Scientist: The target is a Psychrobacter protein containing a lysozyme inhibitor LprI-like N-terminal domain: MVFQTLFNRAFSAHSALAATPLMLVTLLASTHAMASEEYCNGKYDQASMNQCAQADYKDEDAKLNSAYKTLRSLLNTEEKDQLKQVQLAWISYRDKVCDFENRNEKGGSIYPLLTSSCLKKHTEVRRKQIEGEINWIQETQH

The starting design is a 71-residue minibinder: MKIEKRFNFLKLTDDKGNEFIILKDYPLVFDVKGEPLYIIKDNKIKEVIENKAAKEYKEEFLKLYLEFKEE

Co-folded model of the target and the binder:
């Protein structure tokens, strides 16, 4: 079977073979990650940073929503409802804790940056928790 | 230097009341007015906008950022 032969070669010698196209993509992705060290397109004025941080938060929020949908797809109806209740409580917590921790900076031009970065970081932590649950279910439960 | 630590930033206050903000997810130091004072690249700190009160703390900002980003 040609398909099976290529797949098996990919596992034995393929840390080189299929990895050659995937390694090139991975190396290009690594190159893109290094290019992203030019934070906010090199514009560090407050307005540019505020917009950049908001976009980064929106991107992380989208990743969370994707992970949340994946986790839901692995759950029964009762578990879906439980997860929804957890997520709603977590959204409320995230919004309130960011409002509270940034309260002394309200009215300043830096406040949107601090708020977006707070929301982004909490959202990243939550996404990783959900991804951990997905991995656990897929490895240990059916 | 007094350090107020939040989930995503440090606020620093010196003995004269000068205030600075170090972000966790962006390698930048600001004053409280939002002016970018320093950027950190490759574990080195570079001036963006001169702030005379901040100059004596340049190496402290670098150390604090590097510790904070890993938390």
């Amino acid at each position: 079977m040609v398909f099976q032969t290529l797949f098996n070669r990919a596992f034995s010698a393929h840390s080189a073979l299929a990895a050659t196209p995937l390694m090139l993509v991975t190396l290009l992705a690594s190159t893109h990650a290094m290019a992203s060290e030019e934070y906010c397109n090199g514009k560090y004025d407050q307005a540019s940073m505020n917009q950049c941080a908001q976009a980064d938060y929106k991107d992380e929020d989208a990743k969370l929503n994707s992970a949340y949908k994946t986790l839901r797809s692995l759950l029964n109806t009762e578990e879906k409802d439980q997860l929804k209740q957890v997520q709603l409580a977590w959204i409320s917590y995230r919004d309130k804790v960011c409002d509270f921790e940034n309260r002394n900076e309200k009215g300043g031009s830096i406040y949107p940056l601090l708020t977006s970065s707070c929301l982004k970081k909490h959202t990243e932590v939550r996404r990783k928790q959900i991804e951990g649950e997905i991995n656990w279910i897929q490895e240990t439960q059916h | 230097m007094k350090i107020e630590k939040r989930f995503n930033f440090l606020k620093l206050t010196d003995d004269k009341g000068n205030e600075f903000i170090i972000l966790k997810d962006y390698p930048l130091v600001f004053d409280v007015k939002g002016e970018p004072l320093y950027i950190i690249k490759d574990n080195k700190i570079k001036e963006v906008i001169e702030n005379k009160a901040a100059k004596e703390y340049k190496e402290e900002f670098l150390k604090l950022y590097l510790e904070f980003k890993e938390e």

Where does it sit?

Colleague: All structures and binding outcomes here are predictions, not measurements. The binder covers a mostly helical site, where target Tyr44, Met49, Ile110, Leu113 and Leu114 offer hydrophobic surface. Charged target residues include Asp56, Glu101, Glu105, Lys120 and Lys121.

Scientist: What happens with Asp31 to Pro and Lys41 to Arg, in the binder's strands?

Colleague: That mutant ranks far lower. Arg41 adds a salt bridge to target Glu37, but binder Lys33 loses its backbone hydrogen bond to target Ser109. Proline may distort the strand.

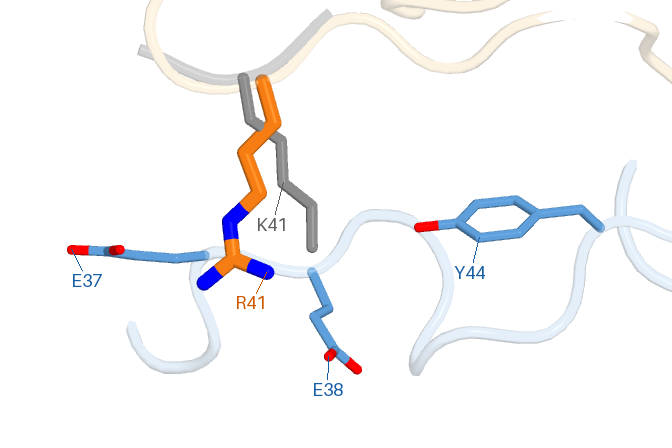
Lys41 to Arg near target Glu37 and Glu38, with the old side chain gray, the new orange and target residues blue. These views use one predicted model apiece and draw its polar contacts as dashes; the text counts only contacts that most of the models share.

Scientist: And Phe7 to Lys with Tyr26 to Phe, in the loops?

Colleague: Predicted binding is greatly reduced, and no reliable pose emerges. Phe7 originally rests against target Lys121 and His122, while Tyr26 hydrogen-bonds to target Asp56. Disturbing either could be costly.

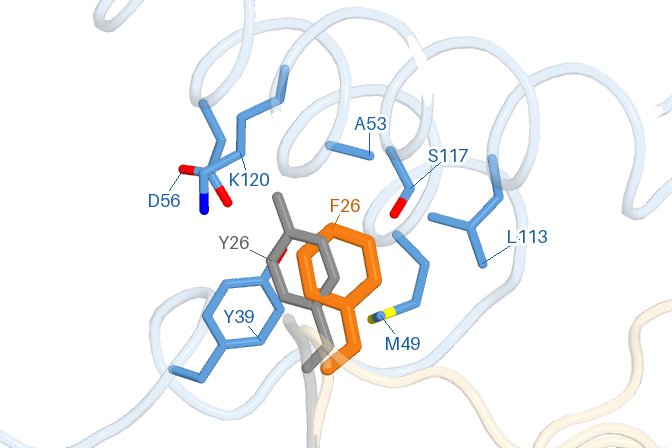
Tyr26 to Phe near target Met49, Ala53 and Asp56.

Scientist: Suppose Tyr26 to Phe comes with neighboring Asp25 to Gln.

Colleague: It ranks lower. Position 25 trades a salt bridge with target Lys120 for hydrogen bonds to target Asp56 and Ser117. Phe26 still packs, but lacks the hydroxyl that reaches Asp56, a plausible cost.

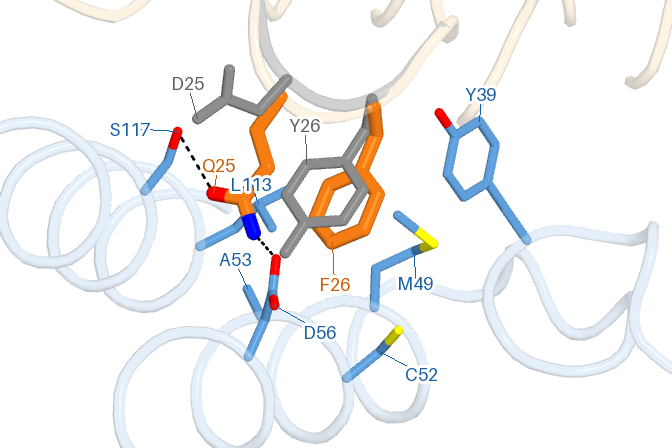
Tyr26 to Phe and Asp25 to Gln near target Asp56 and Ser117.

Scientist: What about Lys11 to Arg in a strand and Pro27 to Ile in a loop?

Colleague: This is a much poorer predicted binder. Arg11 keeps the salt bridge to target Glu105 but not the packing, and Ile27 leaves target Tyr39. Binder Tyr26 also loses target Met49, suggesting proline shapes that loop.

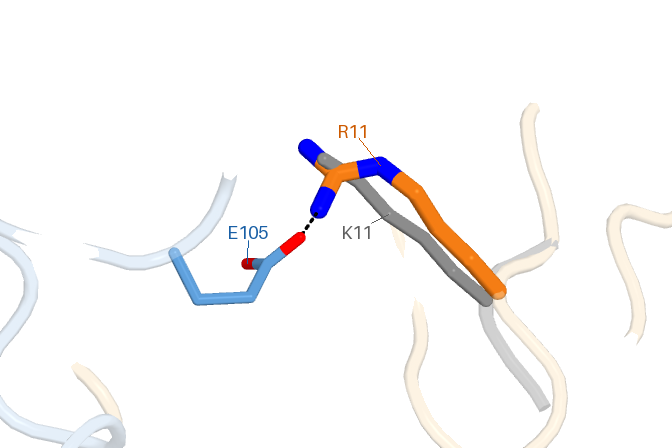
Lys11 to Arg beside target Glu105.

Scientist: Phe9 to Lys in a strand, with Lys55 to Glu in the helix?

Colleague: Predicted binding is essentially unchanged, so the start remains the incumbent. Lys9 gives up packing against target Leu114 for polar bonds to target Glu101, Asn102 and Glu105, perhaps an even trade. Position 55 makes no lasting contact.

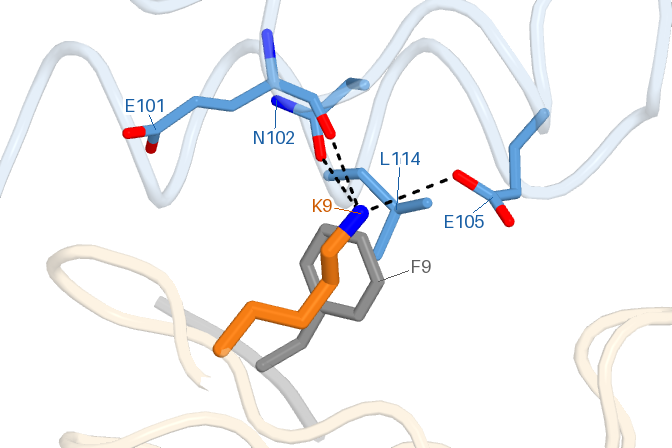
Phe9 to Lys among target Glu101, Asn102, Glu105 and Leu114.

Scientist: How about Asp31 to Asn, with Gly34 to Met in the following loop?

Colleague: It ranks about level and is not kept. Position 31 still grazes target Ile110. Met34 packs against target Gln46, Ser109, Ile110 and Leu113, but binder Ile21 and Tyr26 lose some packing, possibly cancelling the gain.

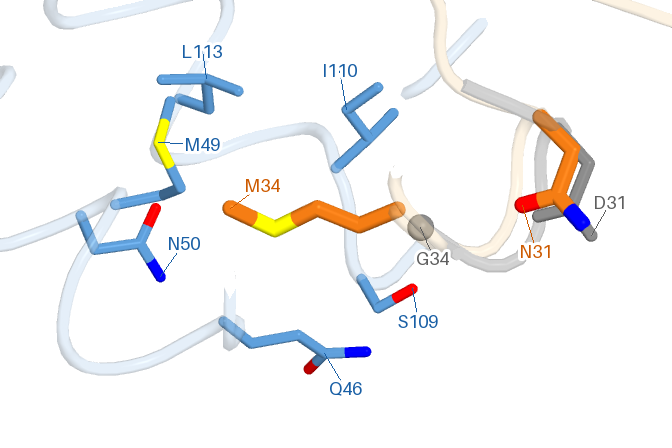
Gly34 to Met and Asp31 to Asn near target Gln46 and Ile110.

Scientist: Lys24 to His in a loop, with Ile39 to Leu in a strand?

Colleague: Predicted binding is improved, making this the incumbent. Lys24 puts a positive charge near target Lys121, whereas the largely neutral histidine packs against it and forms a hydrogen bond. Leu39 still touches target Tyr44. Relieved repulsion may help, though neither substitution is isolated.

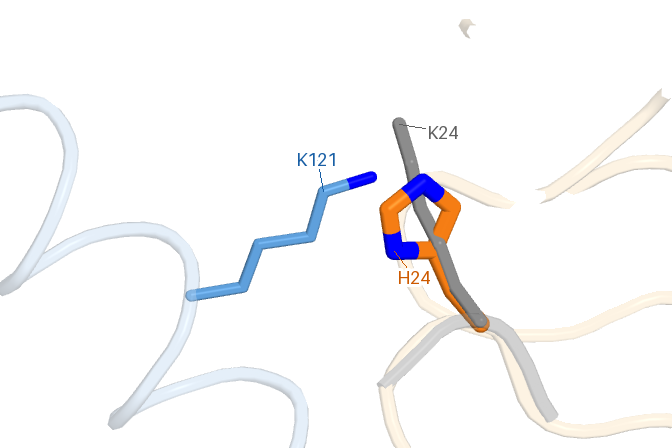
Lys24 to His beside target Lys121.

Scientist: From there, His24 to Asn and Gly34 to Trp?

Colleague: The mutant ranks lower. Trp34 packs broadly around target Gln46 and Ile110, but Asn24 only brushes target Lys121, and binder Lys33 loses its bond to target Ser109. The added bulk apparently fails to compensate.

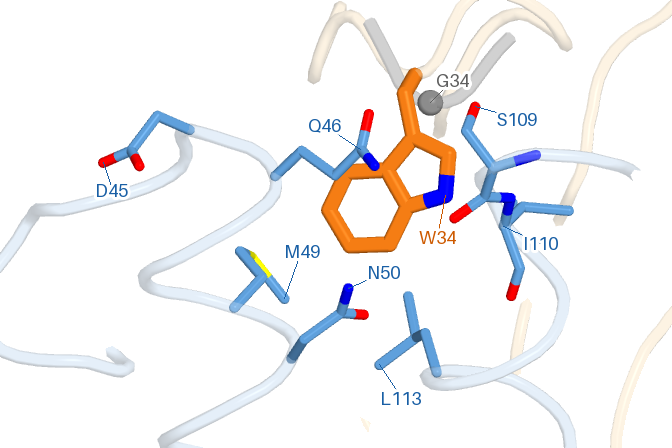
Gly34 to Trp near target Gln46, Ser109 and Ile110.

Scientist: Arg6 to Leu in a loop, with Ile21 to Val in a strand?

Colleague: Predicted binding is reduced. Leu6 cannot make arginine's hydrogen bond to the backbone of target Glu101, and the shorter Val21 no longer reaches target Leu114. Either loss may matter.

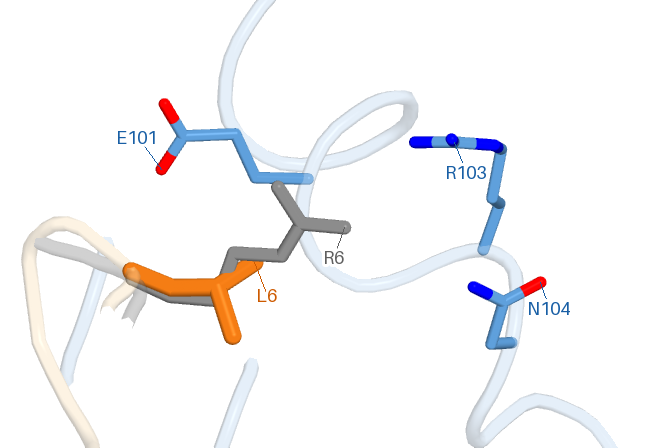
Arg6 to Leu near target Glu101 and Arg103.

Scientist: What of Pro27 to Ala, with Leu28 to Gly in the adjoining strand?

Colleague: It ranks far lower. These positions lose their packing against target Tyr39, Tyr44 and Met49, probably leaving hydrophobic surface uncovered.

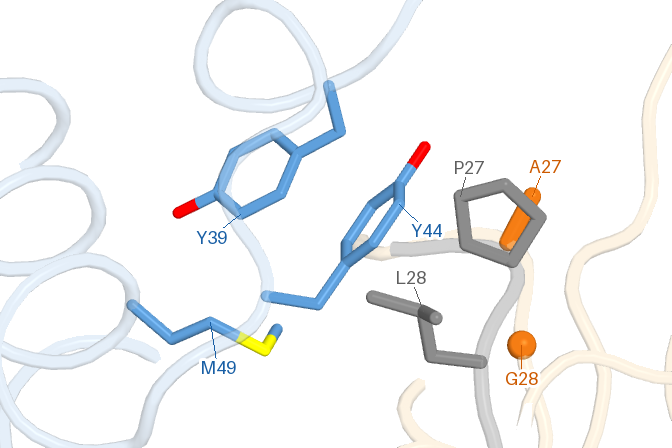
Leu28 to Gly and Pro27 to Ala near target Tyr39, Tyr44 and Met49.

Scientist: And Pro27 to Arg, with the strand substitution Leu23 to Tyr?

Colleague: That is a far poorer predicted binder, with no dependable placement. In the incumbent, Leu23 meets target Leu113 and Pro27 meets target Tyr39. Larger, more polar replacements may fit badly.

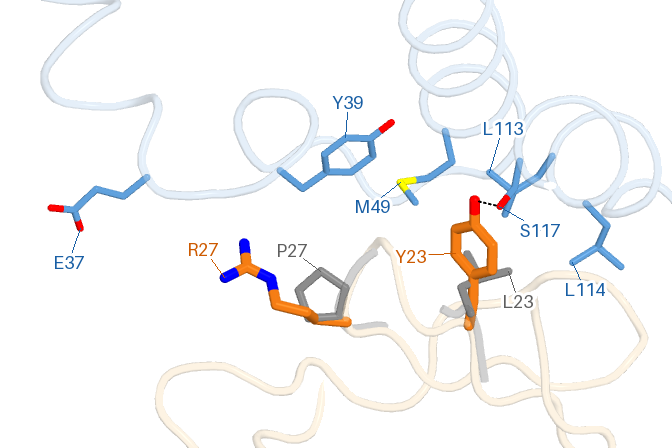
Leu23 to Tyr and Pro27 to Arg near target Tyr39 and Leu113.

Scientist: Asn8 to Met in a loop, with Lys41 to Arg?

Colleague: This ranks lower. Met8 still packs but forfeits hydrogen bonds to target Ser117 and the backbone of target Leu114. That may outweigh the new bond from Arg41 to target Glu37.

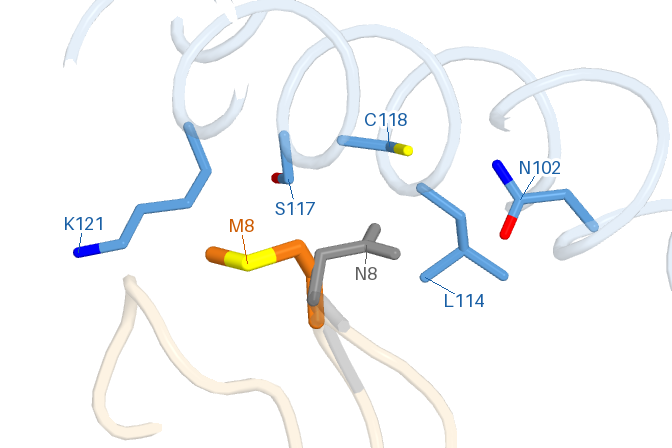
Asn8 to Met near target Leu114, Ser117 and Cys118.

Scientist: How does Asp25 to Tyr fare with Tyr26 to Phe?

Colleague: Predicted binding is sharply reduced. Tyr25 hydrogen-bonds to target Glu124 but gives up the salt bridge to target Lys120. Phe26 loses target Asp56, Cys40 and Met49. Phe26 has accompanied each of these setbacks at position 26, implicating the missing hydroxyl without isolating it.

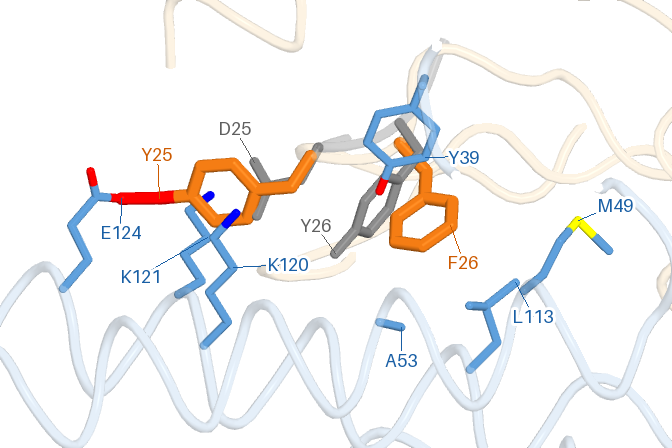
Tyr26 to Phe and Asp25 to Tyr near target Tyr39, Lys120 and Glu124.

Scientist: Phe7 to Trp, with Leu39 to Ile?

Colleague: It ranks much lower. Both positions keep their partners, so the contacts do not explain the drop.

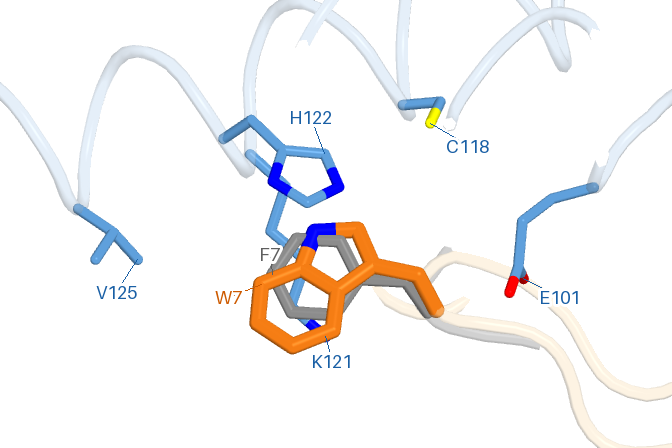
Phe7 to Trp near target Glu101, Lys121 and His122.

Scientist: Lys11 to Met, with Pro36 to Ser in a loop?

Colleague: This is a poorer predicted binder. Ser36 adds a hydrogen bond to the backbone of target Tyr44, but uncharged Met11 loses the salt bridge to target Glu105, possibly the greater effect.

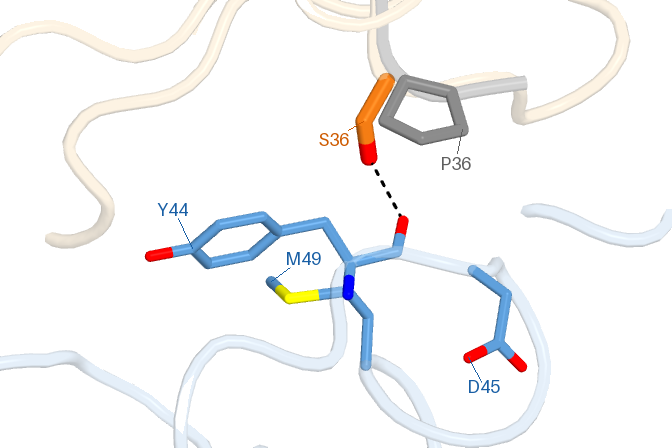
Pro36 to Ser beside target Tyr44.

Scientist: Glu4 to Tyr in the first strand, with Lys41 to Arg?

Colleague: Predicted binding is reduced. Position 4 loses a faint contact with target Asn104, while Arg41 bonds to the backbone of target Glu37. Neither offers a clear explanation.

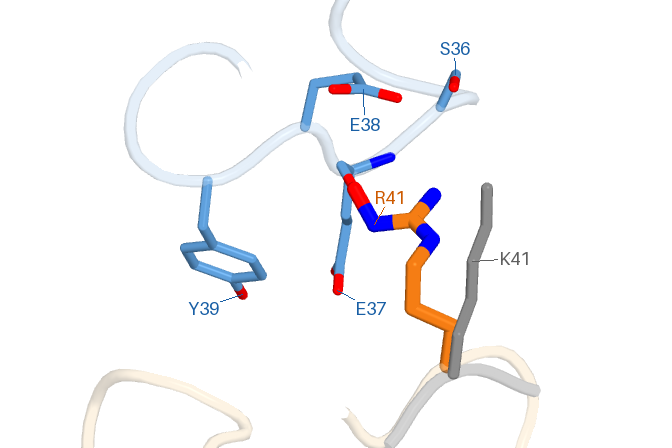
Lys41 to Arg near target Ser36 and Glu37.

Scientist: Asp25 to Gln and Lys33 to Ile, both in loops?

Colleague: That ranks higher and becomes the incumbent. Neutral Gln25 surrenders the salt bridge but packs against target Ser117, Lys120 and Lys121, and presumably escapes repulsion from target Glu124. Ile33 keeps the backbone bond to target Ser109. Unlike the earlier Gln25 mutant, this retains Tyr26, though either substitution could supply the gain.

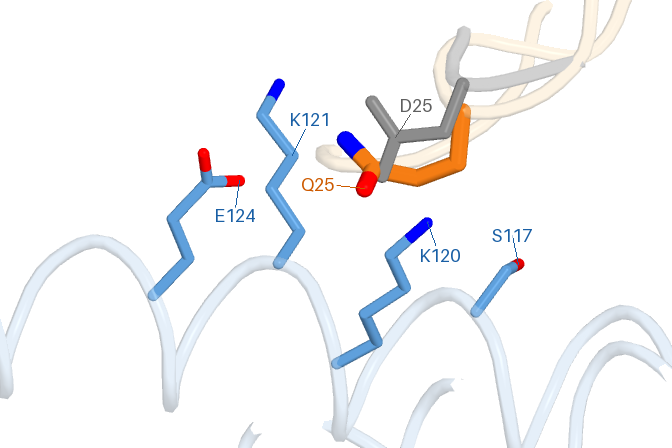
Asp25 to Gln among target Ser117, Lys120, Lys121 and Glu124.

Scientist: What about Phe7 to Ile with Asn8 to Asp?

Colleague: It ranks far lower. Position 7 loses its backbone bonds to target Glu101 and Lys121. Asp8 loses the bond to the backbone of target Leu114, probably because its side chain lacks a hydrogen-bond donor.

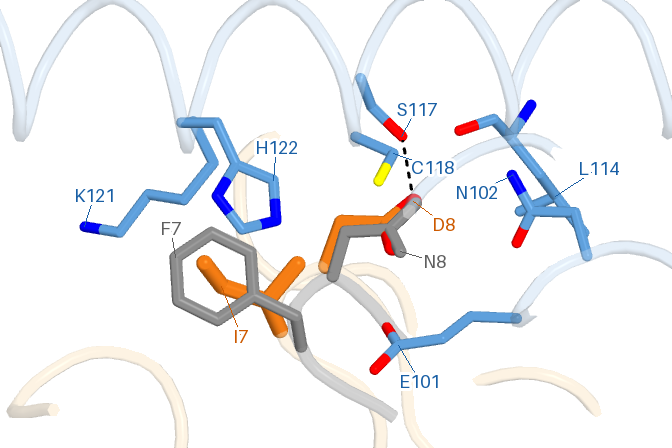
Asn8 to Asp and Phe7 to Ile near target Glu101, Leu114 and Lys121.

Scientist: Which design leads overall?

Colleague: The one carrying Lys24 to His, Asp25 to Gln, Lys33 to Ile and Ile39 to Leu. It has a confidently modelled interface and is a far better predicted binder than the start: MKIEKRFNFLKLTDDKGNEFIILHQYPLVFDVIGEPLYLIKDNKIKEVIENKAAKEYKEEFLKLYLEFKEE

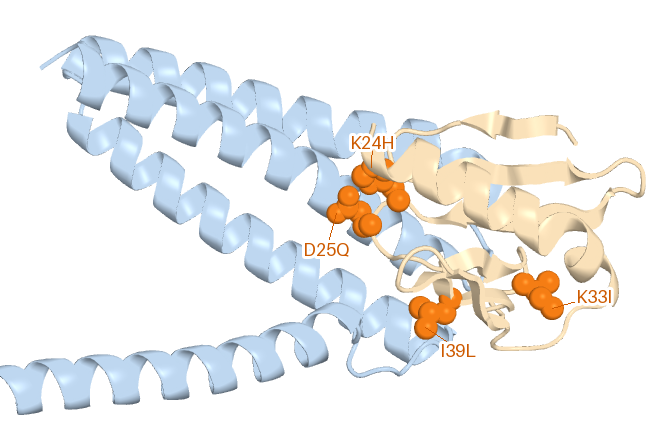
The final complex, target pale blue and binder pale orange, with side chains changed from the start as orange spheres.

Scientist: So what does this target want?

Colleague: The predictions favor hydrophobic packing supported by specific polar bonds, although paired substitutions leave individual credit uncertain. Binder Ile21, Leu23, Pro27, Leu28 and Phe30 cover the hydrophobic surface, with Pro36 and Leu39 against target Tyr44. They also favor Phe7 against target Lys121 and His122, Asn8 bonding to target Leu114, the Tyr26 hydroxyl at target Asp56, and Lys11 facing target Glu105. Near target Lys121 and Glu124, largely neutral, polar His24 and Gln25 are preferred.

On these predictions, avoid shrinking the hydrophobic side chains, replacing binder Phe7, Asn8, Tyr26 or Pro27, and introducing Pro31 or Arg41. Extra contacts, as with bulk at binder position 34, need not improve predicted binding when established ones are lost.